Design review of a minibinder against a Flavobacteriales DUF1499 domain-containing protein

The binder covers a mostly loop-built surface of a DUF1499 domain-containing protein from Flavobacteriales. One part offers two tryptophans and a methionine, and the other an isoleucine, a tyrosine and a histidine interspersed with glycines.

The target sequence is: MPNDLGVSSDGQLKLPPSTPNCISSQASIEDKEHYMQPWTYDDPKETMQKLVQCIDEFGDTEIILSEDNYIQAVFTTGWMRWKDDVEFYLDSTNKLVHFRSASRIGYGDHGVNRKRMERLKELYNN

The starting 77-residue minibinder is: DKKLIRALKRLMRILARIITALLRVGTYLMRYQKKHGKDKDIEKLIKAIYKQMMKLIKIGGKADKLLKKAEKKLAAS

Two binder helices make the contacts, reaching from target W79, M80 and W82 to the target loop between I105 and H110. No experiment stands behind the structures or outcomes here; all are computed predictions. Each variant is made from the parent sequence, meaning the best design so far, and every swap is in the binder.

With G61A, in helix 2, the predicted interaction is essentially undisturbed. Glycine only grazes target W79, and the added methyl group of alanine makes no more of that contact. The parent sequence keeps G61.

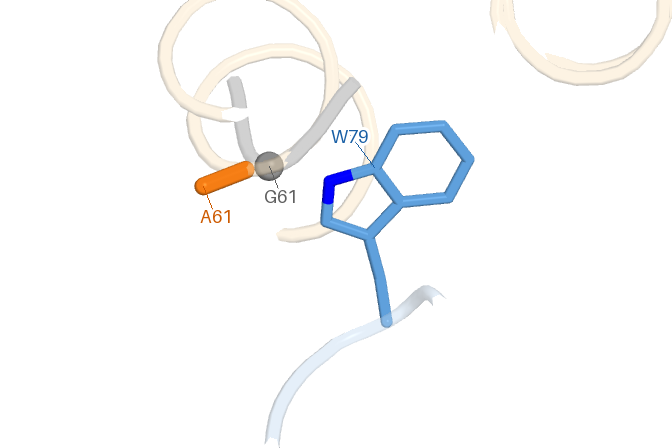
G61A is shown beside target W79, with the old side chain in gray, the new one in orange and the target in blue. Throughout, dashed lines are the polar contacts of just the one model drawn; the text goes by what most predictions agree on, which may be fewer bonds.

For L15M with K58M, the predicted effect on binding is neutral. Binder L15 rests against target W79, which methionine only brushes, and the faint contact of binder K58 with target H110 disappears. Neither swap is carried forward.

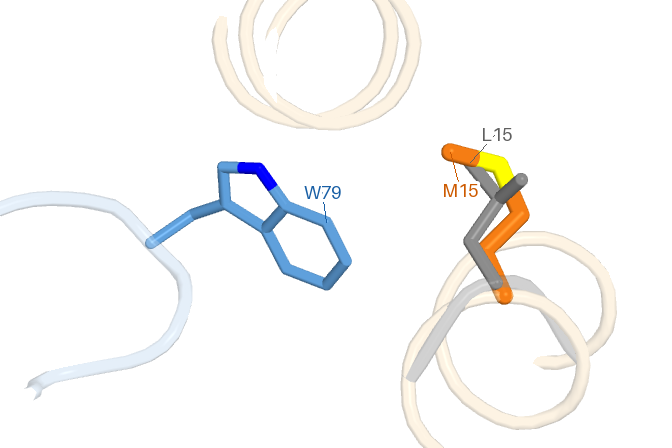
L15M is shown with target W79.

Taken together, G26M and Y50D are predicted to bind the target far more tightly than the parent sequence. Binder G26 has no lasting contact, whereas methionine reaches from helix 1 to target G106 and Y107. On helix 2, Y50 lies against target Y107 and G108; the smaller aspartate keeps the Y107 contact and hydrogen-bonds to the G108 backbone. Methionine plausibly fills empty space while aspartate gives the loop a polar partner, though their shares cannot be separated. Both swaps enter the parent sequence.

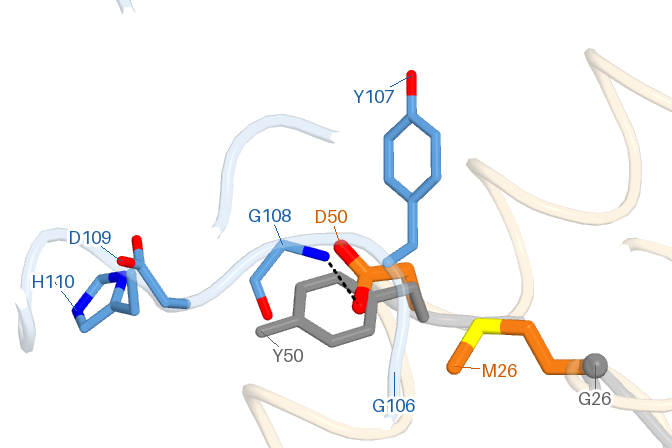
Y50D and G26M are shown with the target loop from G106 to H110.

The pairing of D50E and I57R impairs predicted binding. Binder E50 keeps the aspartate's contacts and adds target H110, while R57, like isoleucine, touches target W82 and bonds to W79 through its own backbone. The losses lie elsewhere: binder A16 leaves target M80, binder L23 leaves W82, and binder K58 loses a hydrogen bond to H110. The longer side chains may shift how the helices sit. Both are set aside.

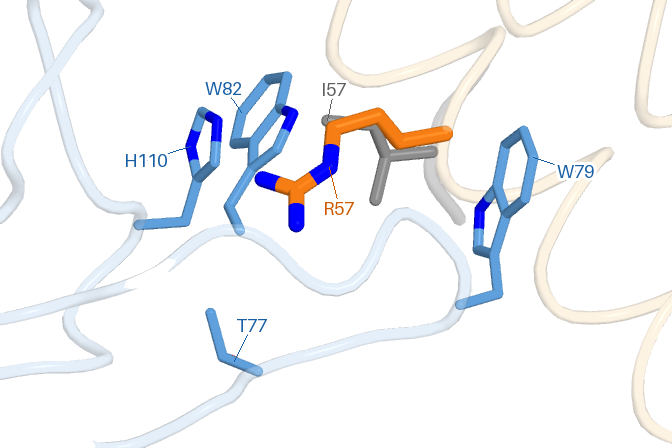
I57R is shown among target T77, W79, W82 and H110.

Judged against the parent sequence, G61R confers no real change in predicted binding. Even arginine only skims target W79. Binder D50 trades its hydrogen bond to the target G108 backbone for one to H110, and binder L23 and M53 lose touch with target W82, with no evident net cost. G61 stays.

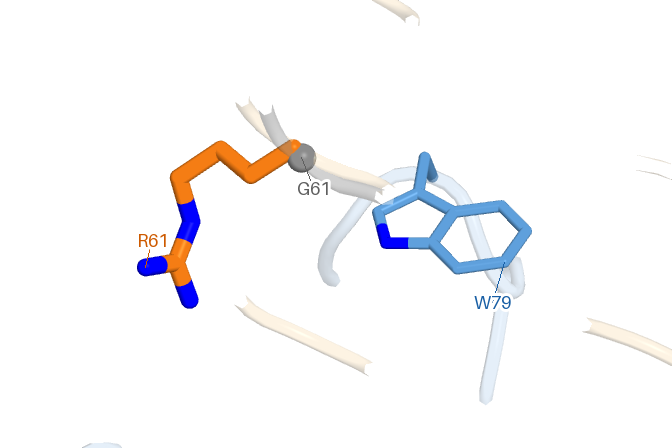
G61R is shown near target W79.

Due to I57E, the modelled interaction is reinforced. Glutamate preserves both the backbone hydrogen bond to target W79 and the contact with W82, and adds a hydrogen bond to W82. A carboxylate suits the NH of a tryptophan ring, which probably explains the gain even though binder M53 loses its contact with that residue. E57 joins the parent sequence.

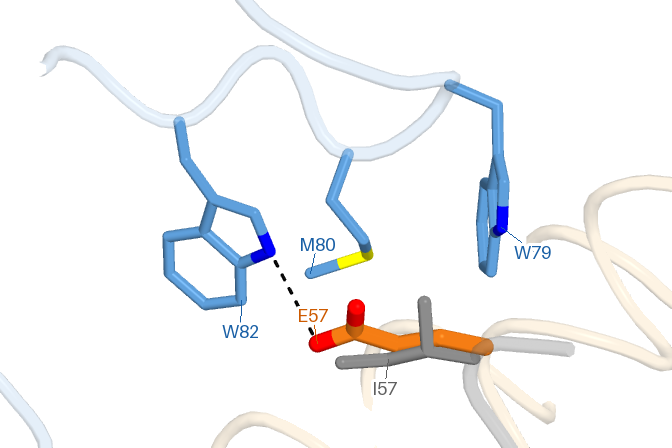
I57E is shown with target W79, M80 and W82.

For A16Y, the computed effect on binding is neutral. Alanine on helix 1 touches target W79 and M80, while tyrosine keeps only M80, which binder E57 now also meets. The large ring appears to be accommodated without adding anything, so A16 remains.

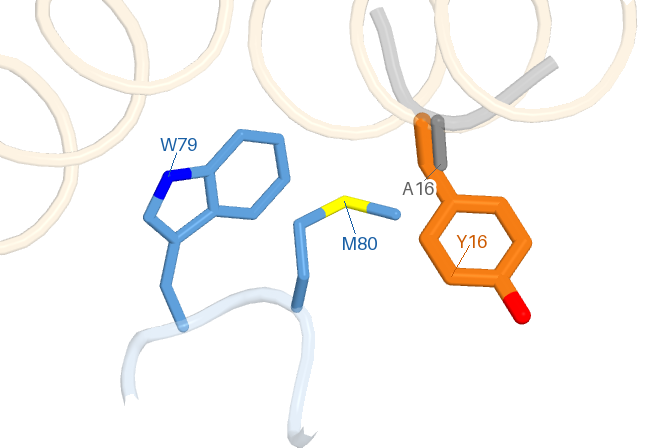
A16Y is shown beside target W79 and M80.

Taken alone, the L23Y variant is expected to bind less tightly than the parent sequence. Leucine bridges target W82 and I105, linking the two parts of the site, but tyrosine meets only I105. Its flat, larger ring probably fits this space less well than a branched aliphatic chain. L23 is retained.

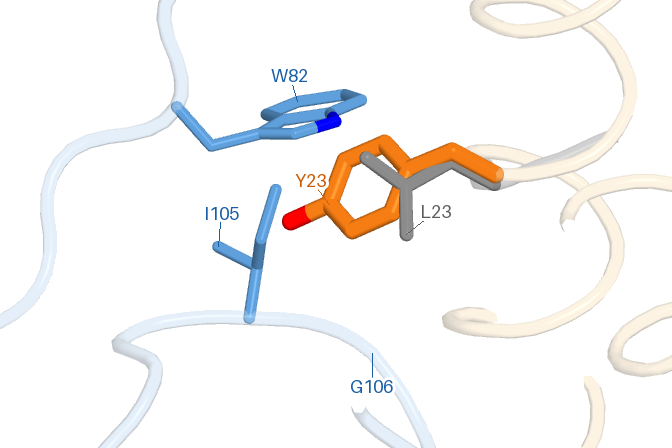
L23Y is shown with target W82, I105 and G106.

Combining M12D with M30V greatly impairs predicted binding. Aspartate still touches target W79, but replaces a long nonpolar chain with a short charged one. Valine keeps target Y107 while losing the contact that binder M30 makes with G106. Both new residues also favor helices less than methionine does, so either could be responsible. Neither is kept.

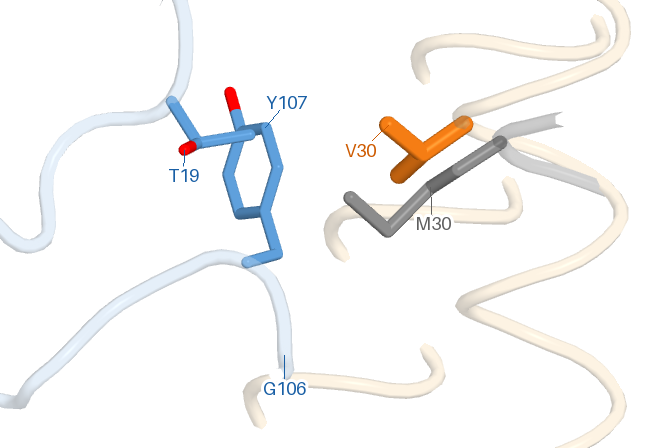
M30V is shown with target T19, G106 and Y107.

Judged against the parent sequence, L23P with E43G confers sharply diminished binding in the prediction. Proline holds target I105 but loses W82, and glycine removes the hydrogen bond from binder E43 to target Y107. Binder M26 and M30 also part from target G106, and binder K47 from Y107. Such scattered losses suggest disturbed helices, since proline lacks a backbone NH and glycine adds flexibility. The parent sequence stands.

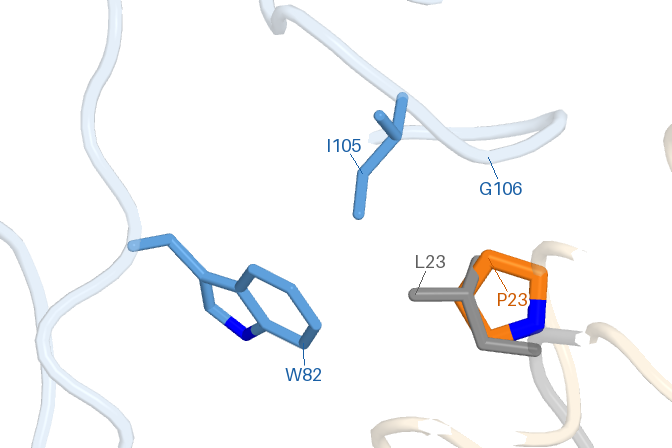
L23P is shown beside target W82, I105 and G106.

With M12E, the predicted interaction stays about as strong. Glutamate lies against target W79 as methionine does, and adds a hydrogen bond to it. Binder E57 gives up its own backbone bond to W79, instead resting against that residue and bonding to the target backbone at W79 and M80, while binder A16 loses W79. These gains and losses may cancel, and M12 stays.

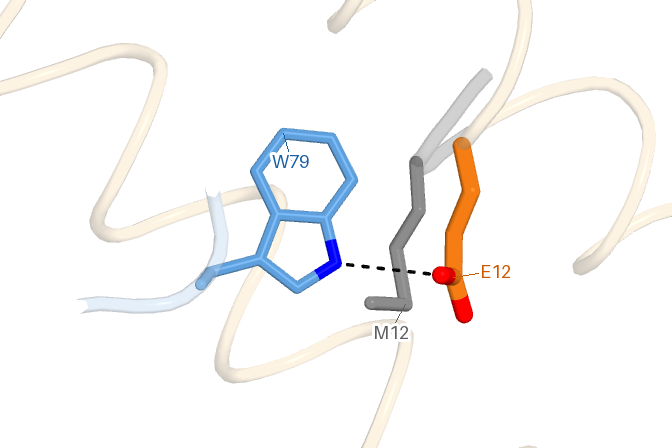
M12E is shown with target W79.

For T27V, the expected effect on binding is neutral. Threonine on helix 1 makes no persistent contact, while the similarly shaped but nonpolar valine meets target I105. The contacts do not explain why this brings no benefit. The swap is not adopted.

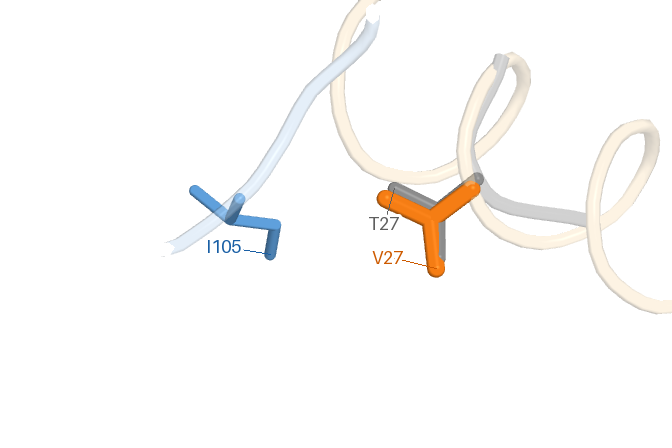
T27V is shown next to target I105.

Taken together, M12E and T27V are predicted to bind about as tightly as the parent sequence. Binder E12 again hydrogen-bonds to target W79, with the same rearrangement at binder A16 and E57, and V27 again reaches target I105. Two individually neutral swaps remain neutral in combination, and the parent sequence is unchanged.

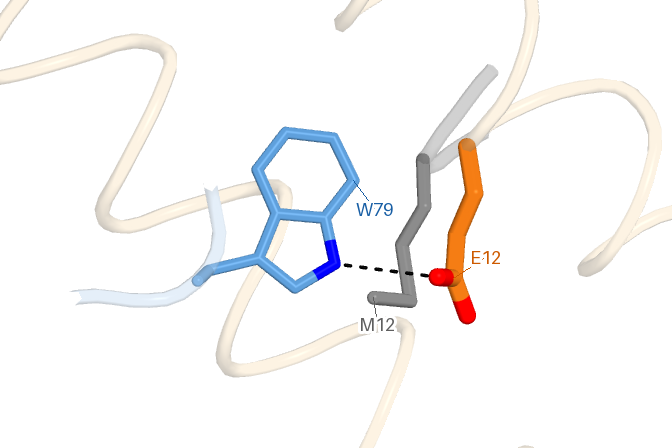
M12E, from the variant that also carries T27V, is shown with target W79.

The pairing of M12I and D50E severely impairs modelled binding. Isoleucine still meets target W79, and glutamate keeps both the target Y107 contact and the G108 backbone bond. However, binder A16 loses target W79, and binder I46 and K47 both lose Y107. Keeping that bond with a longer side chain may displace helix 2. D50E now appears in two variants predicted to be weaker, which casts suspicion on it without isolating it. Both swaps are dropped.

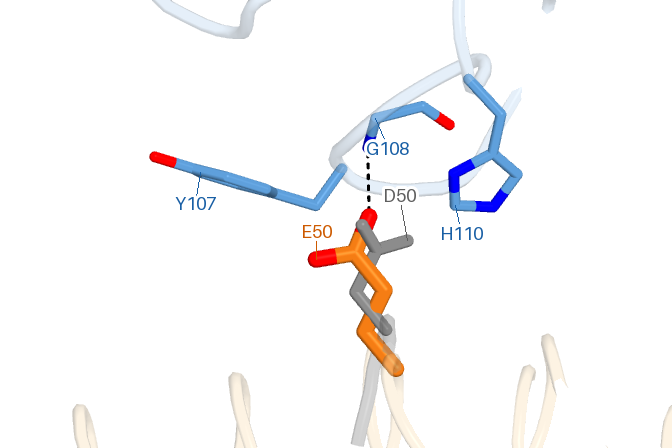
D50E is shown with target Y107, G108 and H110.

Judged against the parent sequence, M12E with G61A confers no appreciable change in predicted binding. Binder E12 brings the same hydrogen bond and rearrangement around target W79 as before, and A61 remains at the fringe of that tryptophan. Neither is carried forward.

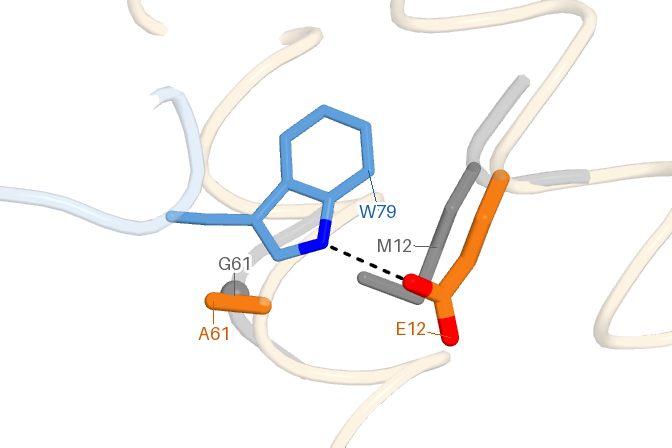
M12E and G61A are shown around target W79.

Due to L23P and D64T, the predicted interaction is badly undermined. Proline again keeps target I105 and loses W82, while threonine hardly reaches target W79, which binder D64 lies against. Binder M30 also loses both target G106 and Y107. Distortion of helix 1 would fit both proline variants, although each includes a second swap. The parent sequence is retained.

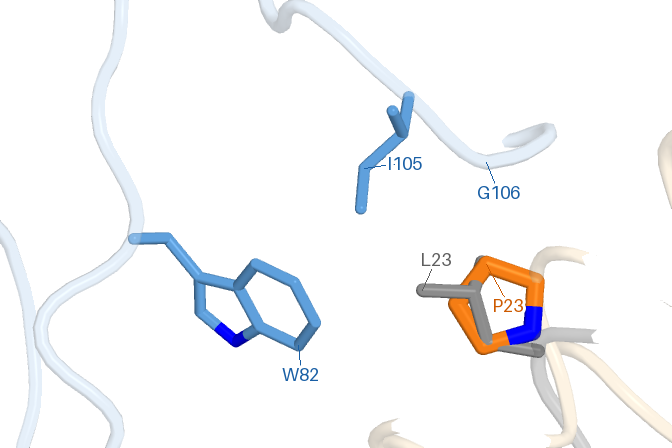
L23P, from the variant that also carries D64T, is shown with target W82, I105 and G106.

The best design overall carries G26M, Y50D and I57E. It is predicted to bind far better than the starting design, and its interface is modelled with confidence.

Its sequence is: DKKLIRALKRLMRILARIITALLRVMTYLMRYQKKHGKDKDIEKLIKAIDKQMMKLEKIGGKADKLLKKAEKKLAAS

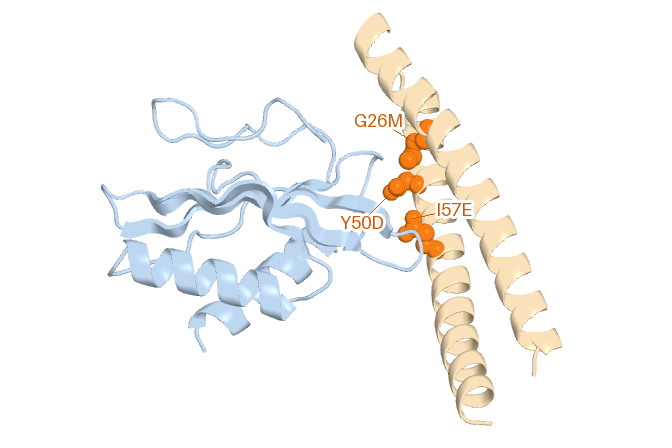
The whole final complex is shown with the target in pale blue, the binder in pale orange and the side chains from G26M, Y50D and I57E as orange spheres.

The predictions favor a largely nonpolar binder face with a few well-placed acidic side chains. Around target W79, M80 and W82, that means binder M12, L15, A16 and I19, with D64 against W79 and a glutamate at 57 to hydrogen-bond to W82. Leucine at binder position 23 links target W82 to I105. Along the target loop, the favored pair is methionine at binder position 26, covering G106 and Y107, and a short aspartate at 50, bonding to the G108 backbone. Binder M30, E43, I46 and K47 surround target Y107, and binder M54 meets H110.

The swaps tried at binder positions 15, 16, 27, 58 and 61 offer no predicted gain, nor does glutamate at 12, so an added contact is not enough in itself. The predictions disfavor tyrosine at 23 and, on the evidence of paired swaps only, proline at 23 and glutamate at 50. They also argue against shortening the methionines at 12 and 30 together to aspartate and valine.